# Point changes in a two-helix minibinder against a bacterial HD domain-containing protein

The target is an HD domain-containing protein from bacteria, and the binder is a 63-residue minibinder. Structures and binding effects are all computed here; nothing has been measured.

Target sequence: MNNNYQTIWELAIPYLKQGSMKDFIVHTKHVVKSMELLIEKEGGEERILIPAAILHDVGFSKIDKGLQCSKDLKEKREAQRQHLVLAKDIIQEILGESGYNQNDIDRIIGIVEVHKFHDPKEKEKQLLIDADNLSDVWKEQFYSDIKSYGHTPERVYIFRTKNTYYTKTARDFAEKEMADRLKEVQELV

Starting design: MLTPEEIDQILALIYRASKRALARGDTEDAEDAIAAMKQQARRYDNTKGLEQVEDLEQELRNQ

This is the structural model for those sequences.
């Protein structure tokens, strides 16, 4: 991670550790990795997009564990809504402490608020959605998620085949990684 | 950049998972796997995969 974002990362860590549905440290590292790769090919302002990637899930720290891990679809949707609302205050605090001006803070909050529940037209929002979905296919996170969800590798693989991507760059990386995951999962049978 | 062989392998994996879920009566797991197979068969315009999806959907209805 670029040294310019180390302070934001350090301030986010306590919140990411409190979330319970997955290993949010592993996940956030892979969203940042994915965002870096996307910016290289697709462009975009890294000073906006990298903090958005670091901070996109910090709101889960404030949500009840039972709600986060619920099998009830209604409760899952409520957890997703709540995490976005709670993330706003956390992002405001962290970026304020990191010297970001309010316009940039508002811009980052706007990107984070819509990334899971809308079909946005704005490139920055699409890039965060792509980075988040692409994180699922990297080897370390793929196997971390298997442990967290308590599902078989095959079931997690099948679930990840449903991911879609706005950019060709994300689709190309995902196809390449999923070919590797396919071989690995087939060998575990 | 997936090869035709890799696409066939993905569809075969999902097909087998769907059949296993149906065999054990796990309707929710079967629905999820069949939906994934349908999405992938449509994405790659795989005629054999789409025919297999129709068969799986019929088997699910017979549960």
């Amino acid at each position: 991670m670029n040294n310019n974002y180390q302070t934001i990362w350090e301030l986010a860590i306590p919140y990411l550790k409190q979330g319970s549905m997955k290993d949010f440290i592993v996940h956030t590292k892979h969203v940042v990795k994915s965002m870096e790769l996307l910016i290289e090919k697709e462009g975009g302002e890294e000073r906006i997009l990298i903090p958005a990637a670091i901070l996109h899930d910090v709101g889960f720290s404030k949500i009840d564990k039972g709600l986060q891990c619920s099998k009830d679809l209604k409760e899952k949707r409520e957890a997703q809504r709540q995490h976005l609302v709670l993330a706003k205050d956390i992002i405001q605090e962290i970026l304020g402490e990191s010297g970001y001006n309010q316009n940039d803070i508002d811009r980052i909050i706007g990107i984070v608020e819509v990334h899971k529940f809308h079909d946005p037209k704005e490139k920055e929002k699409q890039l965060l959605i792509d980075a988040d979905n692409l994180s699922d296919v990297w080897k370390e996170q793929f196997y971390s998620d298997i442990k967290s969800y308590g599902h078989t590798p095959e079931r997690v693989y099948i679930f990840r085949t449903k991911n879609t991507y706005y950019t060709k760059t994300a689709r190309d990386f995902a196809e390449k990684e999923m070919a590797d995951r396919l071989k690995e999962v087939q060998e575990l049978v | 950049m997936l090869t035709p062989e890799e696409i066939d392998q993905i569809l075969a994996l999902i097909y087998r998972a769907s059949k296993r879920a149906l065999a054990r009566g796990d309707t929710e797991d079967a629905e999820d796997a069949i939906a994934a197979m349908k999405q992938q068969a449509r994405r790659y315009d795989n005629t054999k995969g789409l025919e297999q999806v129709e068969d799986l959907e019929q088997e699910l209805r017979n549960q």

The starting design lays two helices against the target. From helix 1, Ile10, Leu13 and Ile14 pack on a greasy patch containing the target's Tyr157, Ile158 and Leu182, while Arg20 forms a salt bridge with the target's Glu154. From helix 2, Asp29 pairs with the target's Arg155. Further along that helix, Ala36, Gln39, Gln40 and Arg43 follow the target stretch from Thr161 to Asn163, with the last three hydrogen bonding to its backbone. Leu2, in the leading loop, rests on the target's Glu175 and Ala179. This design is the first reference, and each mutant is compared with the reference of its moment.

## 1. Mutant E6H

The change E6H, in helix 1 of the binder, brings a predicted loss, and the reference stays. Glu6 sits at the rim, only lightly touching the target's Ala179 and Leu182; His6 keeps just a light touch on Leu182. Nearby, Leu13 gains packing on Leu182 while Ile10 loses its own. Swapping an acid for a mostly neutral ring may suit this rim less well, though such slight contacts leave the cause uncertain.

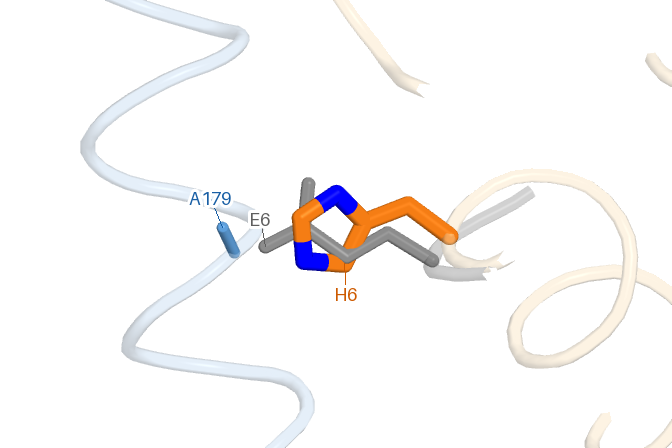
Close-up of E6H, with the old side chain in gray, the new one in orange and the target's Ala179 in blue. Dashes in these pictures mark polar contacts in a single prediction; the text follows the consensus of the predictions, so the two can differ.

## 2. Mutant R43H

In helix 2, the change R43H gives a large predicted loss and is not kept. Arg43 reaches the target's loop and hydrogen bonds to the backbone of Asn163. His43 has no steady contact with the target at all. The likely reason is reach: histidine is shorter than arginine and gives up the bond.

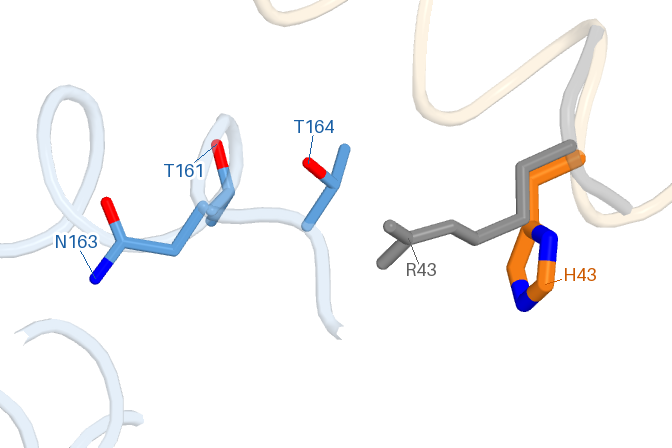
Close-up of R43H with the target's Thr161, Asn163 and Thr164.

## 3. Mutant A33G

A33G, in the middle of helix 2, is a predicted gain, and this mutant becomes the reference. Ala33 only grazes the target's Ile158, and Gly33 has no steady contact there. The contacts therefore don't explain the improvement. It is a surprising one, since glycine generally makes a helix more flexible.

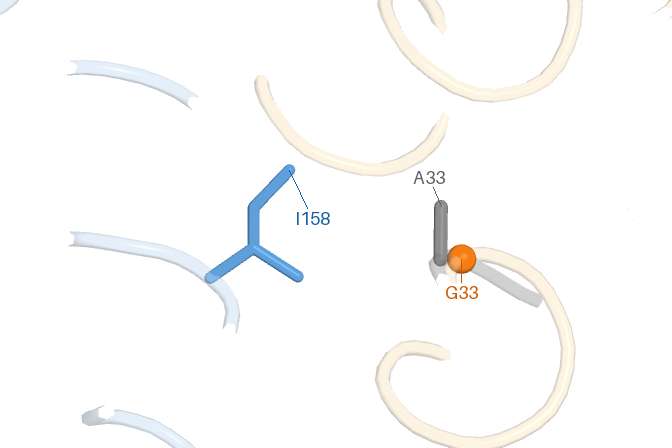
Close-up of A33G with the target's Ile158.

## 4. Mutant E6H, on the new reference

E6H is tried again, now beside Gly33, and the result is a large predicted loss; the reference stands. Here Glu6 lies lightly against the target's Ala179, Leu182 and Lys183, and His6 keeps only Leu182. Leu2 loses its packing on Ala179 and Ile10 its packing on Leu182. Leu13 picks up Leu182, and Asp32 gains a salt bridge with the target's Arg155, but these don't make up the difference. Losing a negative charge close to the positive Lys183 may be part of the cost.

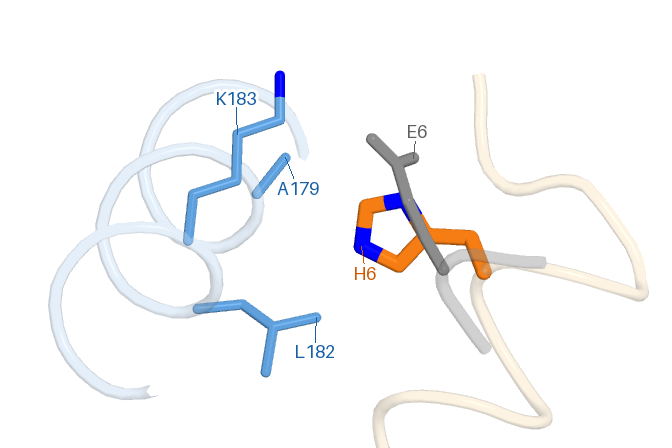
Close-up of E6H with the target's Ala179, Leu182 and Lys183.

## 5. Mutant A36L

For A36L, in helix 2, the prediction is a large loss, and the reference is unchanged. Ala36 packs on the target's Lys162 in a region where the helix runs close to the target. With Leu36, the binder is no longer placed with confidence, so no new contacts can be read. The bulkier side chain probably doesn't fit in the space that alanine fills.

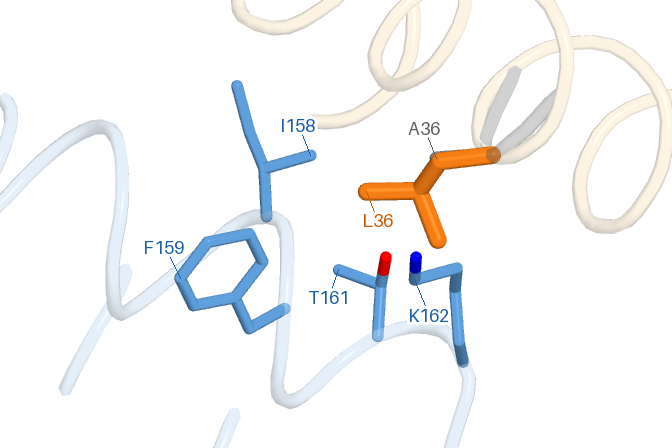
Close-up of A36L, laid onto the earlier design's pose, with the target's Ile158, Phe159, Thr161 and Lys162.

## 6. Mutant L13N

The change L13N, at the center of helix 1's contact face, causes a large predicted loss and is dropped. Leu13 packs on the target's Glu154, Tyr157 and Ile158. Asn13 leaves the model without a trustworthy placement. A polar side chain is probably a poor partner for the greasy surface of Tyr157 and Ile158.

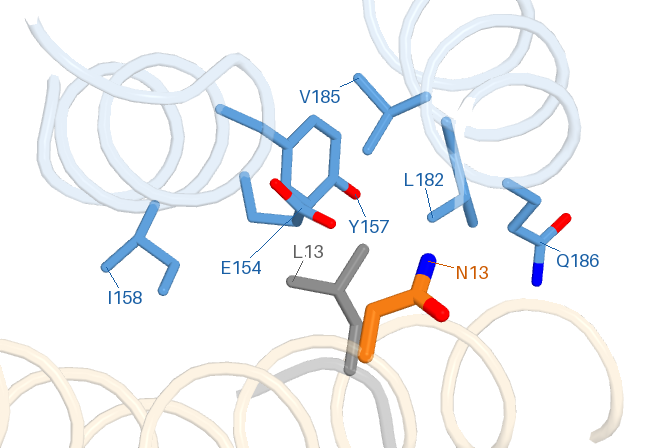
Close-up of L13N with the target's Glu154, Tyr157, Ile158, Leu182, Val185 and Gln186.

## 7. Mutant M1G

M1G, at the very start of the binder's leading loop, yields a predicted gain, and the mutant is carried forward as the reference. Met1 makes only slight contact with the target's Glu175, and Gly1 does the same. Nothing in the contacts accounts for the improvement; they show only that methionine's long side chain isn't needed here.

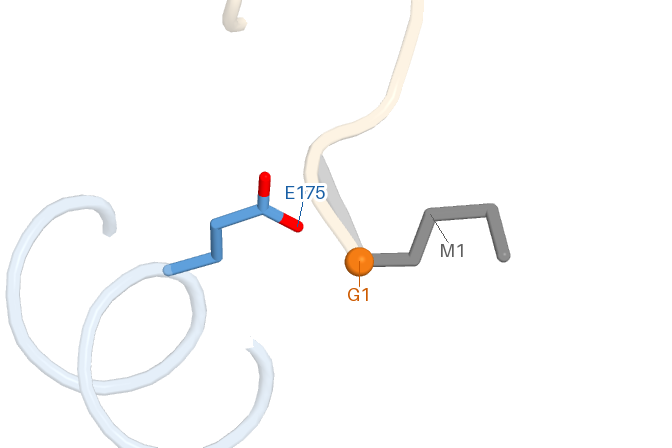
Close-up of M1G with the target's Glu175.

## 8. Mutant L13M

With L13M, helix 1 receives another greasy side chain at position 13, and the prediction is essentially level; the reference stays. Leu13 packs on the target's Glu154, Tyr157 and Ile158. Met13 holds the first two and trades Ile158 for Val185. Both side chains are nonpolar and similar in size, which may be why the exchange is neutral.

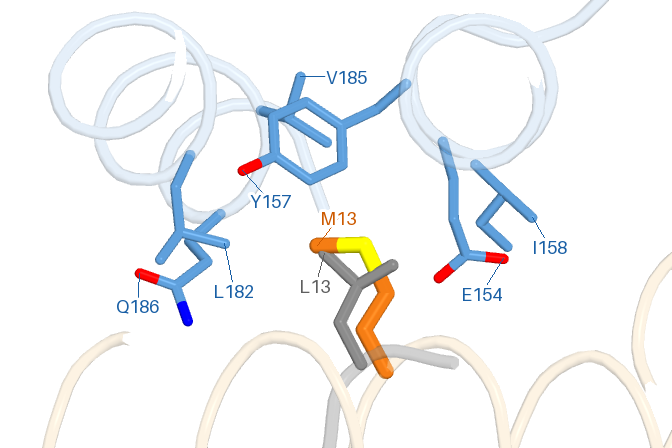
Close-up of L13M with the target's Glu154, Tyr157, Ile158, Leu182, Val185 and Gln186.

## 9. Mutant E6H, with Gly1 and Gly33 in place

E6H returns on the current reference and again shows a large predicted loss, so Glu6 remains. Glu6 lightly touches the target's Ala179, Leu182 and Lys183; His6 still reaches Leu182 and Lys183. As before, Leu2 comes away from Ala179 and Ile10 from Leu182, while Leu13 gains Leu182. Since His6 stays near Lys183, a missing negative charge is a more plausible cause than missing contact.

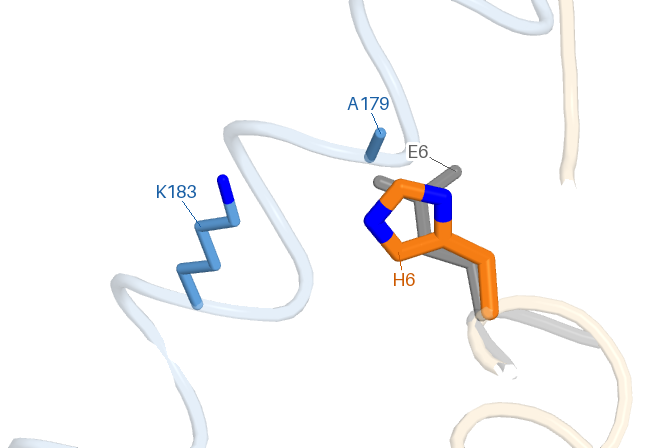
Close-up of E6H with the target's Ala179 and Lys183.

## 10. Mutant Q40H

Q40H, in helix 2, is a predicted loss, and the reference holds. Gln40 packs on the target's Thr161 and hydrogen bonds to its backbone. His40 merely brushes Thr161, and the bond is gone. The ring can form hydrogen bonds in principle, but its shape probably doesn't suit this spot as the amide does.

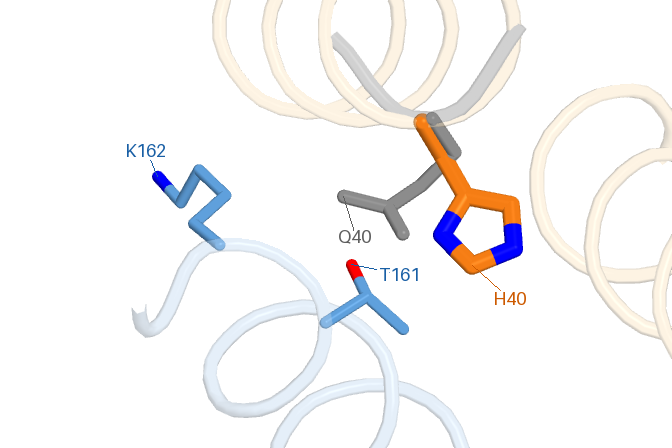
Close-up of Q40H with the target's Thr161 and Lys162.

## 11. Mutant E31Y

The change E31Y, in helix 2, leaves the prediction about where it was, and the reference is kept. Neither Glu31 nor Tyr31 has a steady contact with the target. A position that doesn't meet the target would be expected to matter little, even when an acid gives way to a large aromatic ring.

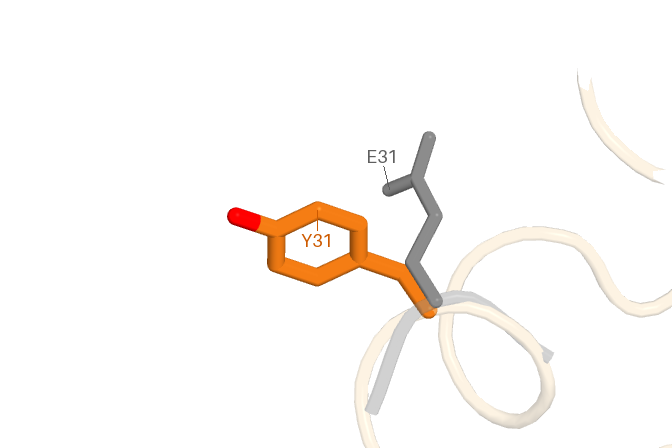
Close-up of E31Y, where no target residue is close enough to be drawn.

## 12. Mutant I10P

I10P places a proline within helix 1, and a large predicted loss follows; the mutant is set aside. Ile10 packs on the target's Tyr157 and Leu182, whereas Pro10 keeps only Leu182. The damage spreads: Leu2 loses Ala179, Ile14 loses Ile158, and Gln40 loses its bond to the backbone of Thr161. Proline disrupts helices, so a shifted helix 1 is a reasonable explanation.

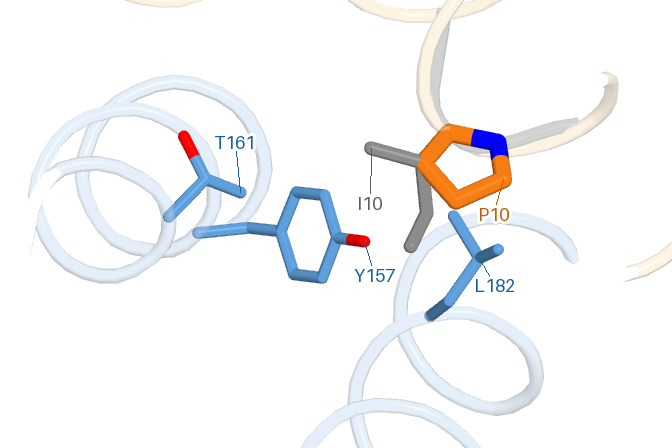
Close-up of I10P with the target's Tyr157, Thr161 and Leu182.

## 13. Mutant Q40N

Q40N, in helix 2, scores a predicted gain, and Asn40 enters the reference. Gln40 packs on the target's Thr161 and bonds to its backbone. Asn40 keeps both contacts and adds a hydrogen bond to the Thr161 side chain. The shorter amide apparently serves this polar residue better.

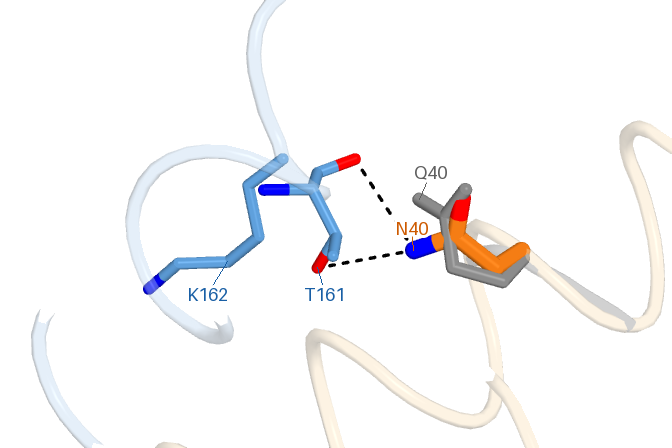
Close-up of Q40N with the target's Thr161 and Lys162.

## 14. Mutant A36Q

A36Q, in helix 2, brings a large predicted loss, and Ala36 stays. Ala36 packs on the target's Lys162, while Gln36 turns to Ile158. Around it, Leu13 loses Tyr157 and Asn40 loses its bond to the backbone of Thr161, though Glu6 gains packing on Leu182. The longer side chain probably crowds a place suited to a small one.

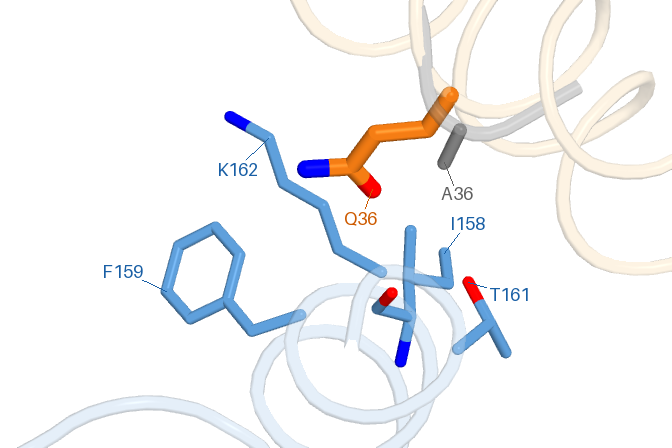
Close-up of A36Q with the target's Ile158, Phe159, Thr161 and Lys162.

## 15. Mutant A17Q

In helix 1, A17Q makes no real difference to the prediction, and the reference is retained. Ala17 lightly touches the target's Glu154 and Ile158, and Gln17 packs on both. In exchange, Leu13 loses its packing on Ile158 and Arg20 its salt bridge with Glu154. The new contacts may simply offset the lost ones.

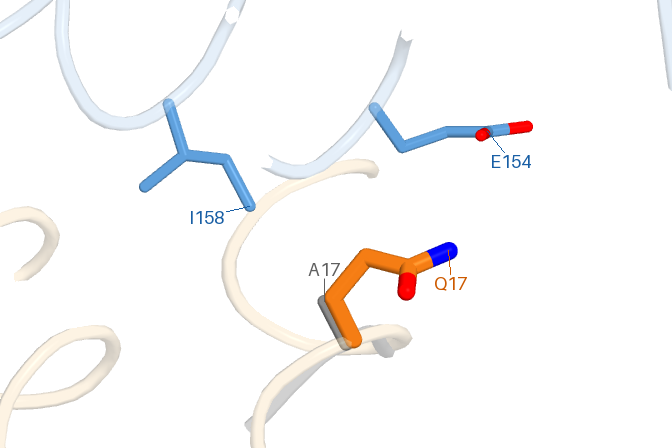
Close-up of A17Q with the target's Glu154 and Ile158.

## The best design

The best design carries M1G/A33G/Q40N and is predicted to be a large improvement on the starting design.

Final design: GLTPEEIDQILALIYRASKRALARGDTEDAEDGIAAMKQNARRYDNTKGLEQVEDLEQELRNQ

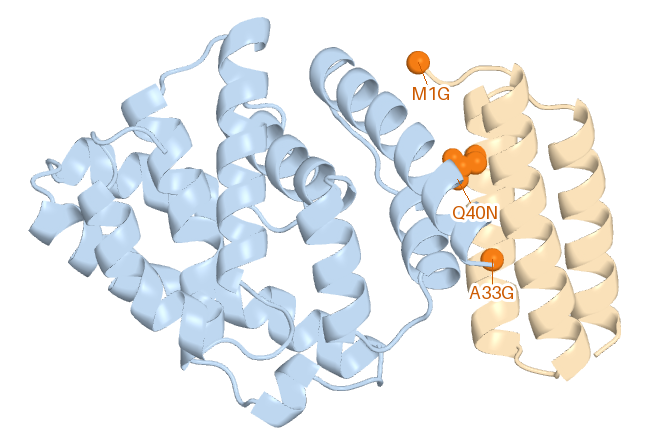
The whole final complex, with the target in pale blue, the binder in pale orange and the side chains that differ from the start as orange spheres.

## What this target wants from a binder

The predictions favor a greasy face on helix 1 against the target's Tyr157, Ile158 and Leu182. Position 13 accepts leucine or methionine but not asparagine, and position 10 favors isoleucine over a proline that may disturb the helix. Position 6 is best left as glutamate, since histidine loses on every reference tried.

On helix 2, position 36 should stay small: leucine and glutamine both fare badly. Position 40 calls for a short amide facing Thr161, with asparagine ahead of glutamine and histidine behind both. Position 43 needs arginine's reach to the loop backbone around Asn163. Glycine is favored at positions 1 and 33, for reasons the contacts don't reveal. Positions 17 and 31 tolerate the changes tried, so they offer little to gain so far.